# Side-chain replacements in a minibinder against a Corynebacterium ArsR-type protein

The target was an HTH arsR-type domain-containing protein from Corynebacterium.

Target sequence: MDSSPSNADNTPDGQCCSLSSGPLSQSDSLRFSQQFKVLADPARLRLLSILCDEGCGPMSVTQLTELSGLSQPTVSHHLGKLRESGLLIKQQSGRTVTHRVQKEAFSTLRQLLSFD

Starting binder sequence: GLSEEEIREIIVETIEEYGVSEDNYDSLSNAVYVRVYKRIAEREGLPESDKRVLEIFWEQEDMIEAIFKEVVAEFKAEKEEEENG

Backbone model:
């Protein structure tokens, strides 16, 4: 016996998802689907976790290479895919290219996966 | 940097070796990046770790991606014709 009901008043029974504006439009579902396809890669997830551990960037390709153990062109490839999908932002400082996490894009994806 | 023709040659060679499918597009793209990067380092007489190689690569990234997409589309069309014939 012994479940505690202390949290029940914040989450009505029967609600499953926190999408507040109803079902996705067709265009939004296509856009988010492409972002999830990009995330469905072990190396890209690992690179994102390294970025998160380092304050969400900005980080250079050289820094990510050292921390990931992948080669520079392989890191560049994965960062390019994440950038094209809108999940990273490229910044250029002189001759150095860095990337940082596009936090708003991830906040939106989190809302899609927020189940009560 | 590399000329458009050199980049195209690398991409064609890579596709001929790997094939083109829905399941291998990421691996194919990565292999192209690796091969173009190595050719840039070789052309410049620099080790792959030299930041100047990466700088040149990033200057050409948009061209590499444009040619890659074009050549992939050409090979997919050829593959469909062979399967149909």
């Amino acid at each position: 016996m012994d479940s505690s009901p202390s949290n029940a008043d914040n989450t009505p029974d029967g609600q499953c998802c926190s999408l507040s504006s109803g079902p996705l439009s067709q265009s939004d579902s296509l856009r988010f689907s492409q972002q999830f396809k990009v995330l469905a890669d072990p190396a890209r997830l690992r690179l994102l976790s390294i970025l998160c551990d380092e304050g969400c960037g900005p980080m250079s390709v050289t820094q990510l290479t050292e921390l990931s153990g992948l080669s520079q062109p392989t890191v560049s490839h994965h960062l390019g895919k994440l950038r094209e999908s809108g999940l990273l932002i490229k910044q250029q400082s002189g001759r150095t290219v860095t990337h940082r996490v596009q936090k708003e894009a991830f906040s939106t994806l989190r809302q899609l996966l927020s189940f009560d | 940097g590399l000329s458009e023709e050199e980049i195209r040659e690398i991409i064609v060679e890579t596709i001929e070796e790997y094939g083109v499918s829905e399941d291998n597009y990421d691996s194919l793209s990565n292999a192209v990046y690796v091969r173009v990067y190595k050719r840039i380092a070789e052309r410049e007489g620099l080790p792959e770790s030299d930041k100047r190689v990466l700088e040149i690569f990033w200057e050409q990234e948009d061209m590499i991606e444009a040619i890659f997409k074009e050549v992939v589309a050409e090979f997919k069309a050829e593959k469909e014709e062979e399967e149909n014939g």

Every structure and effect reported here came from computational prediction rather than measurement.

## Phe57Trp and Glu61Gln

In binder helix 3, Phe57 grazed target Ser76, and Glu61 formed a salt bridge with target Arg83. The predicted result of replacing both was a large setback. No reliable pose emerged, so the effects of the bigger ring and the lost charge could not be traced. The starting design remained the running best.

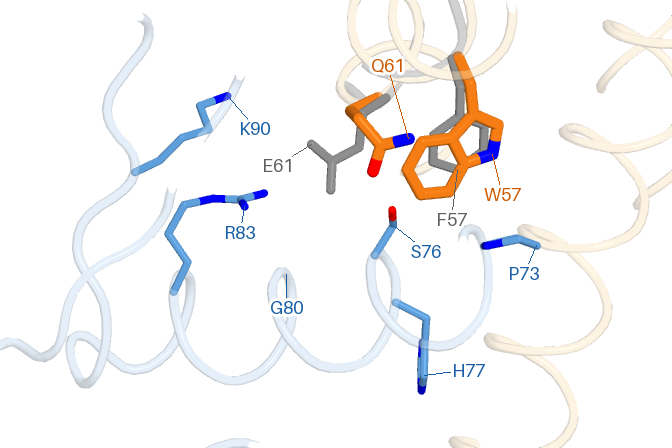
Phe57Trp and Glu61Gln are overlaid on the earlier pose near target Ser76 and Arg83, with old side chains gray, new ones orange and target residues blue. Here and below, any dashes link polar atoms that lie close in one sampled model; some don't hold up in repeat predictions, and the text doesn't count them.

## Asp26Glu

Asp26, in binder helix 2, formed a salt bridge with target Arg44 and a hydrogen bond to target His77, close to the like-charged target Asp41. With Asp26Glu, the modelled complex was far weaker, and the binder could not be placed with confidence. Since the charge was conserved, the extra methylene probably positioned the carboxylate poorly among these neighbours.

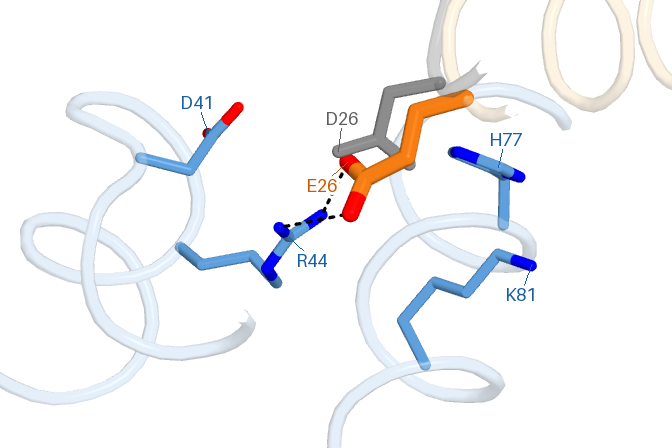
Asp26Glu is shown with target Asp41, Arg44 and His77.

## Asp26Ser and Trp58Val

This variant replaced the same aspartate along with Trp58 of binder helix 3, which lay against target Val61, Ser76, Arg83, Lys90, Val97 and His99. Against the running best, the pair was predicted to give a much poorer binder, with no dependable pose. Losing the charge opposite target Arg44 was a plausible cause, although valine may also have contributed.

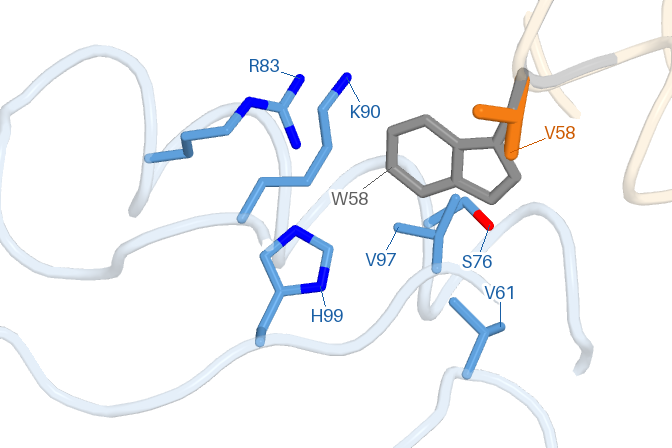
Trp58Val is overlaid on the earlier pose near target Val61, Arg83 and Val97.

## Asn30His and Leu54Gln

Asn30, in binder helix 2, hydrogen-bonded to target Thr74 and rested against it and target His77. Leu54, in helix 3, touched target Val61. Together the replacements brought a predicted improvement, and the variant became the running best.

Binder His30 kept the asparagine's contacts, while Gln54 packed against target Gln72 and hydrogen-bonded to it, as two amides readily can. Binder Asp62 gained a salt bridge with target Lys90, and Trp58 lost its packing with target Arg83, Lys90 and His99. The new polar contacts may have helped, but this variant could not apportion the credit.

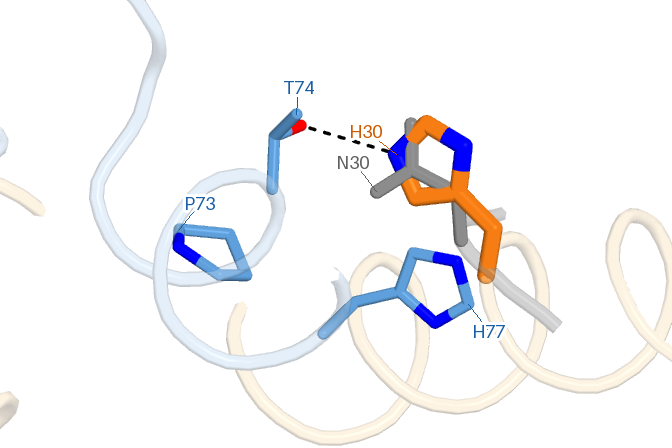
Asn30His is shown with target Pro73, Thr74 and His77.

## Ser29Gly and Lys76Leu

Ser29, in binder helix 2, hydrogen-bonded to target His77, whereas Lys76, in helix 3, had no lasting target contact. When both were replaced, the computed complex was about as tight as before, and neither replacement was retained. Binder Gly29 only brushed target His77, suggesting that the serine's hydrogen bond was dispensable.

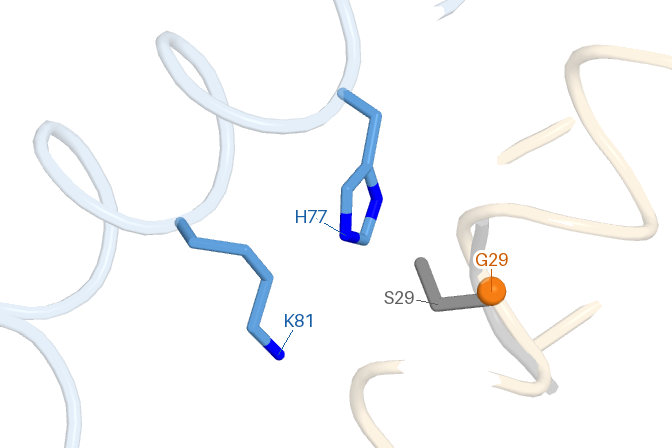
Ser29Gly is shown with target His77 and Lys81.

## Trp58Leu

In the running best, binder Trp58 packed against target Val61. Leucine was predicted to make a better binder and was carried forward.

Leu58 reached both Val61 and Gln72 of the target. Binder Gln54 gained a backbone hydrogen bond with target Gln72, and binder Phe57 settled against target Pro73, although binder Glu61 lost its salt bridge with target Arg83. The smaller hydrophobic side chain probably let helix 3 sit more snugly on this patch.

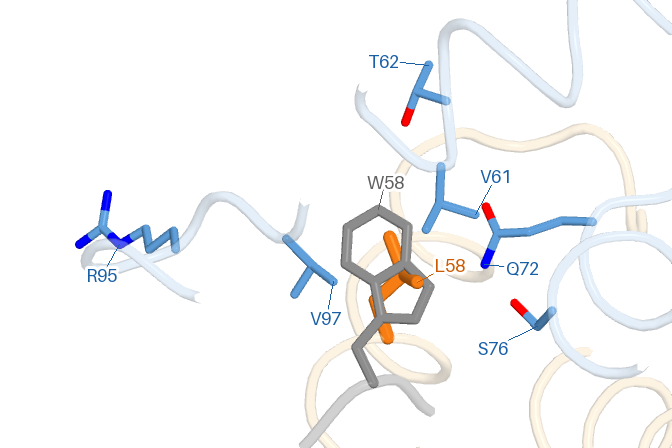
Trp58Leu is shown with target Val61, Gln72 and Val97.

## Glu55Asp

Glu55, in binder helix 3, made no persistent target contact in the running best. Shortening it was a neutral change in the prediction and was not adopted. Asp55 likewise found no partner, which probably explained the indifference.

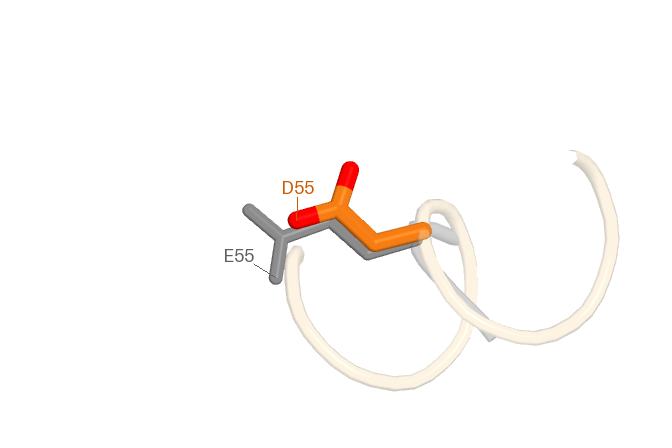
Glu55Asp is shown with no target residue near enough to draw.

## Tyr33Phe and Phe57Arg

Tyr33, in binder helix 2, covered target Pro73, Ser76 and His77, and binder Phe57 shared the first two. With both replacements, the complex was predicted to be much weaker, and no trustworthy pose was found. A charged arginine may have suited the nonpolar proline ring badly, but a cost from removing the tyrosine hydroxyl could not be excluded.

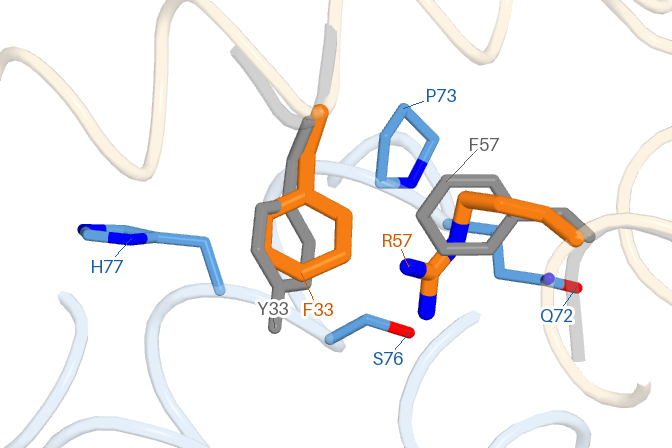
Tyr33Phe and Phe57Arg are overlaid on the earlier pose near target Pro73, Ser76 and His77.

## Tyr25Glu, Ser29Gly and Glu55Asp

In binder helix 2, Tyr25 skimmed target Lys81 and Ser29 hydrogen-bonded to target His77; binder Glu55 had no regular partner. Compared with the running best, this variant was expected to bind better, and all three replacements were kept.

Neither Glu25 nor Asp55 held a target contact, and Gly29 scarcely met target His77, but binder Asp26 gained a backbone hydrogen bond with that histidine. Glycine perhaps allowed a closer approach. Ser29Gly and Glu55Asp had appeared in neutral variants, which pointed to Tyr25Glu or a combined effect without establishing either.

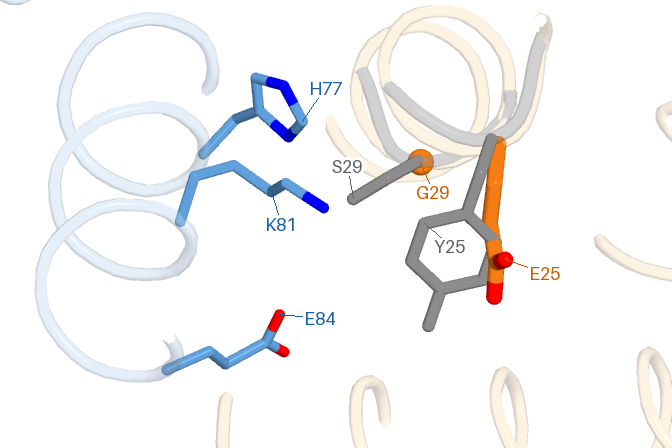
Tyr25Glu and Ser29Gly are shown with target His77, Lys81 and Glu84.

## His30Asn

Binder His30 packed against target Thr74 and His77, with a hydrogen bond to the former and a backbone hydrogen bond with the latter. Restoring asparagine was a predicted setback. Asn30 made the same contacts, so these did not explain the difference. The isolated reversal did indicate that histidine itself contributed, possibly through the broader surface of its ring.

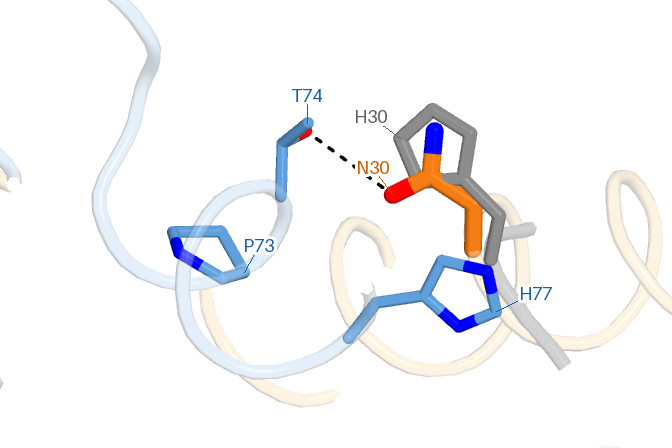
His30Asn is shown with target Pro73, Thr74 and His77.

## Ala31Leu and Lys76Leu

Neither Ala31, in binder helix 2, nor Lys76, in helix 3, engaged the target consistently. With leucine at both positions, the modelled complex was essentially no different, and the running best stood. The leucines also lacked stable target contacts, so their hydrophobic surface apparently went unused.

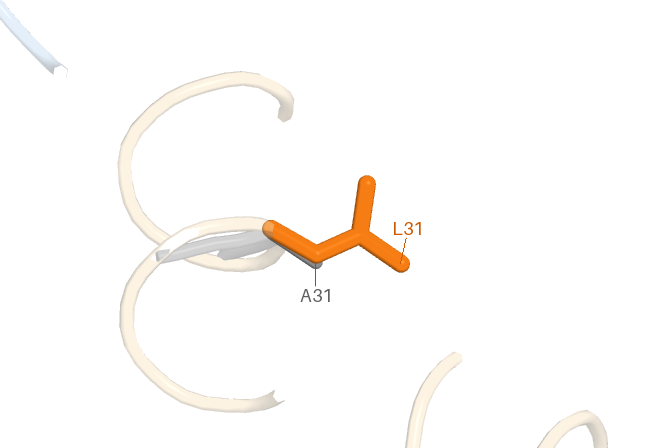
Ala31Leu is shown with no target residue within drawing range.

## Leu58Phe and Glu61Arg

Binder Leu58 rested on target Val61 and Gln72, while Glu61 lightly touched target Ser76, Arg83 and Lys90. Against the running best, the two replacements were predicted to leave a far poorer binder. Its pose was uncertain. Arginine may have been repelled by the two basic target residues, and phenylalanine may have crowded a site where leucine had already outperformed tryptophan.

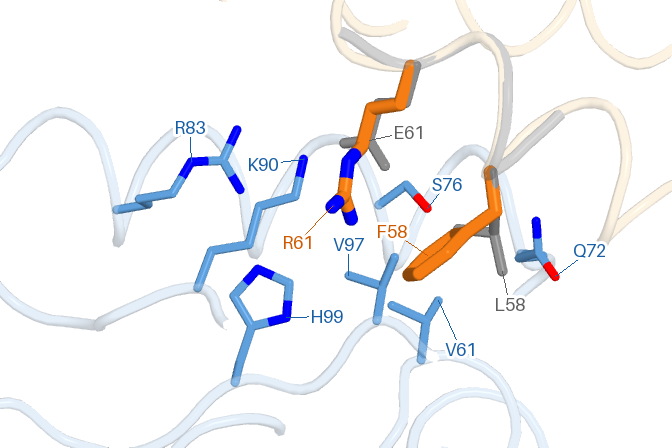
Leu58Phe and Glu61Arg are overlaid on the earlier pose near target Val61, Gln72, Arg83 and Lys90.

## Asp23Glu

Asp23 lay in a binder loop without a sustained target contact. Its replacement was computed to be neutral and was set aside. Glu23 kept the charge and also lacked a partner, presumably leaving the interface undisturbed.

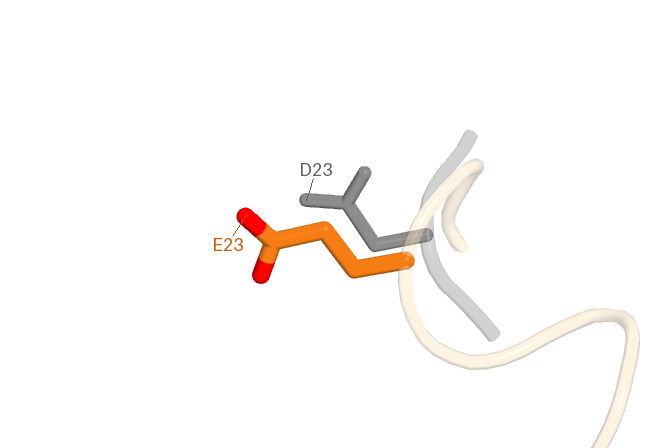
Asp23Glu is shown with no target residue close enough to include.

## Phe57Val, Glu61Asp and Lys69Ala

Along binder helix 3, Phe57 lay against target Pro73 and Ser76, Glu61 grazed target Ser76, Arg83 and Lys90, and Lys69 formed a salt bridge with target Glu84. When all three were replaced, the predicted complex was far weaker.

The pose shifted. Binder Val57 only skimmed target Ser76, Ala69 lost the salt bridge, and target Gln72 lost its backbone hydrogen bond with binder Gln54 and its packing with binder Leu58. In exchange, binder Asp61 formed salt bridges with target Arg83 and Lys90, Tyr37 hydrogen-bonded to target Ser76, and Gln54 engaged target Val61 and Thr62. These gains apparently could not offset the losses, though no single replacement could be blamed.

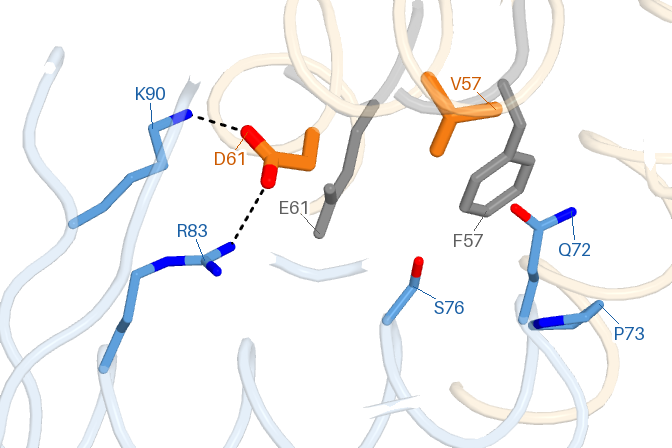
Phe57Val and Glu61Asp are shown with target Pro73, Ser76, Arg83 and Lys90.

## Gly29Tyr

Binder Gly29 made only marginal contact with target His77. Tyrosine was predicted to give a much poorer binder than the running best. Its ring packed against target His77 and Lys81, and binder Leu58 reached target Val97, but binder Asp26 lost its backbone hydrogen bond with target His77. The bulky ring probably hindered the close approach of helix 2.

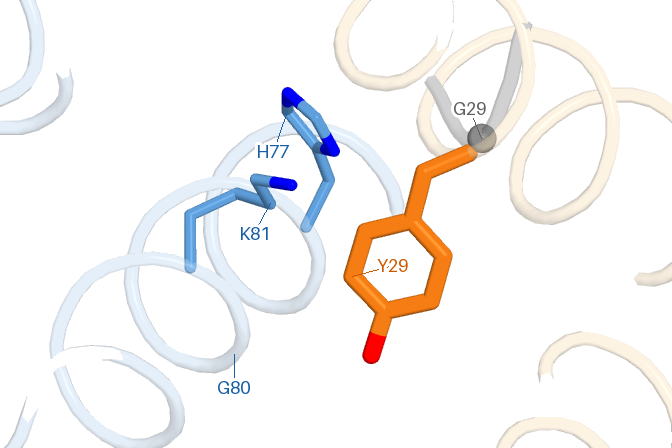
Gly29Tyr is shown with target His77, Gly80 and Lys81.

## Tyr33Asn and Leu58Ser

Binder Tyr33 spanned target Pro73, Ser76 and His77, and Leu58 contacted target Val61 and Gln72. The computed outcome of this pair was a setback. Asn33 retained only target Pro73, adding a hydrogen bond to its backbone, and Ser58 hardly reached target Gln72. Binder Glu61 gained a hydrogen bond to target Ser76, but the lost packing seemed to outweigh both new bonds.

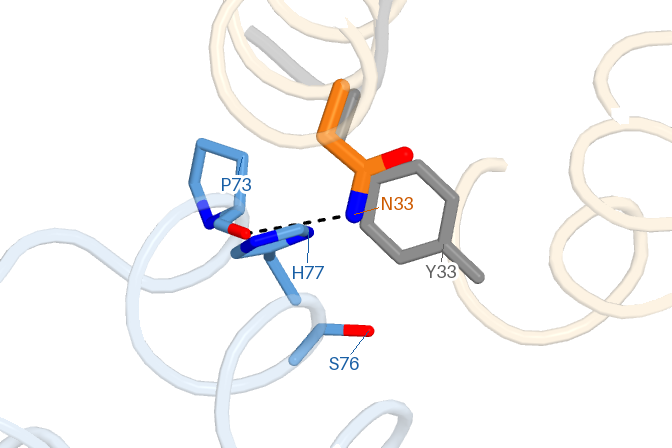
Tyr33Asn is shown with target Pro73, Ser76 and His77.

## His30Glu, Tyr33Leu and Tyr37Phe

In binder helix 2, His30 engaged target Thr74 and His77, Tyr33 covered target Pro73, Ser76 and His77, and Tyr37 lay on target Gln72 and Pro73. With these replacements, the modelled complex was weaker. Glu30 and Phe37 preserved their predecessors' contacts, but Leu33 no longer reached target Pro73, and binder Leu58 lost target Gln72. Reduced packing was one possible cause, and losing histidine, already costly in His30Asn, was another.

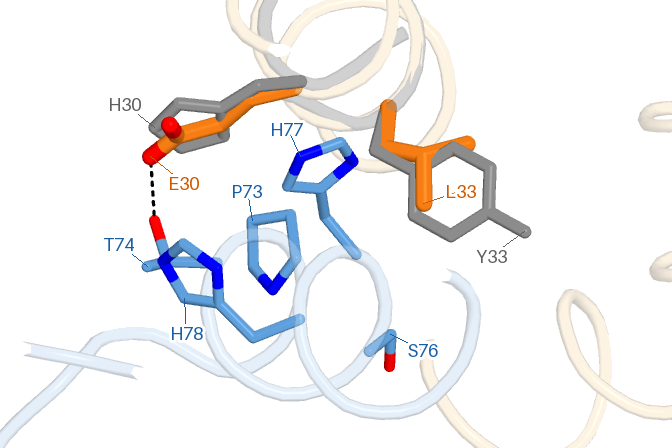
His30Glu and Tyr33Leu are shown with target Pro73, Thr74, Ser76 and His77.

## The final design and what the target favored

The overall best design carried Tyr25Glu, Ser29Gly, Asn30His, Leu54Gln, Glu55Asp and Trp58Leu. It had a confidently modelled interface and was predicted to bind far better than the starting design.

Final binder sequence: GLSEEEIREIIVETIEEYGVSEDNEDSLGHAVYVRVYKRIAEREGLPESDKRVQDIFLEQEDMIEAIFKEVVAEFKAEKEEEENG

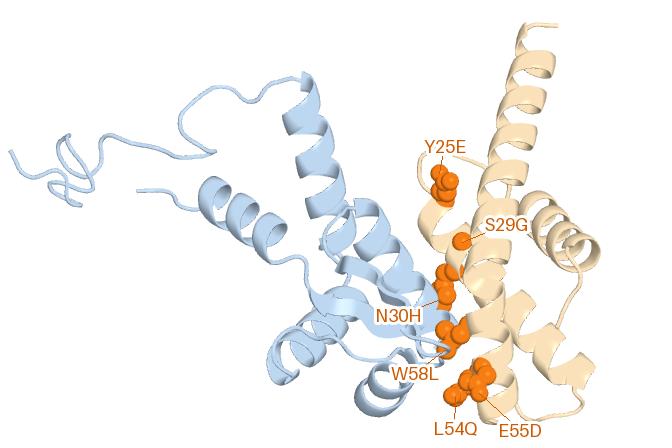
The final complex is shown with the target pale blue, the binder pale orange and side chains that differ from the start as orange spheres.

On binder helix 2, the predictions favored a short acid, Asp26, facing target Arg44 and His77, a small residue at position 29, and histidine at position 30 against target Thr74 and His77. They also favored keeping the binder's aromatic Tyr33, Tyr37 and Phe57 around target Pro73, although none was tested alone.

On binder helix 3, the favored design placed a polar amide, Gln54, against target Gln72 and a medium-sized hydrophobic residue, Leu58, against target Val61 and Gln72. Binder Asp62, Glu65 and Lys69 paired with target Lys90, Arg83 and Glu84, respectively, though the individual worth of these salt bridges was untested.

The predictions argued most directly against a longer acid at binder position 26, a bulky ring at 29, asparagine at 30 and tryptophan at 58. Less certainly, they disfavored arginine at 57 or 61 and the sacrifice of packing around target Gln72 and Pro73 for extra polar contacts.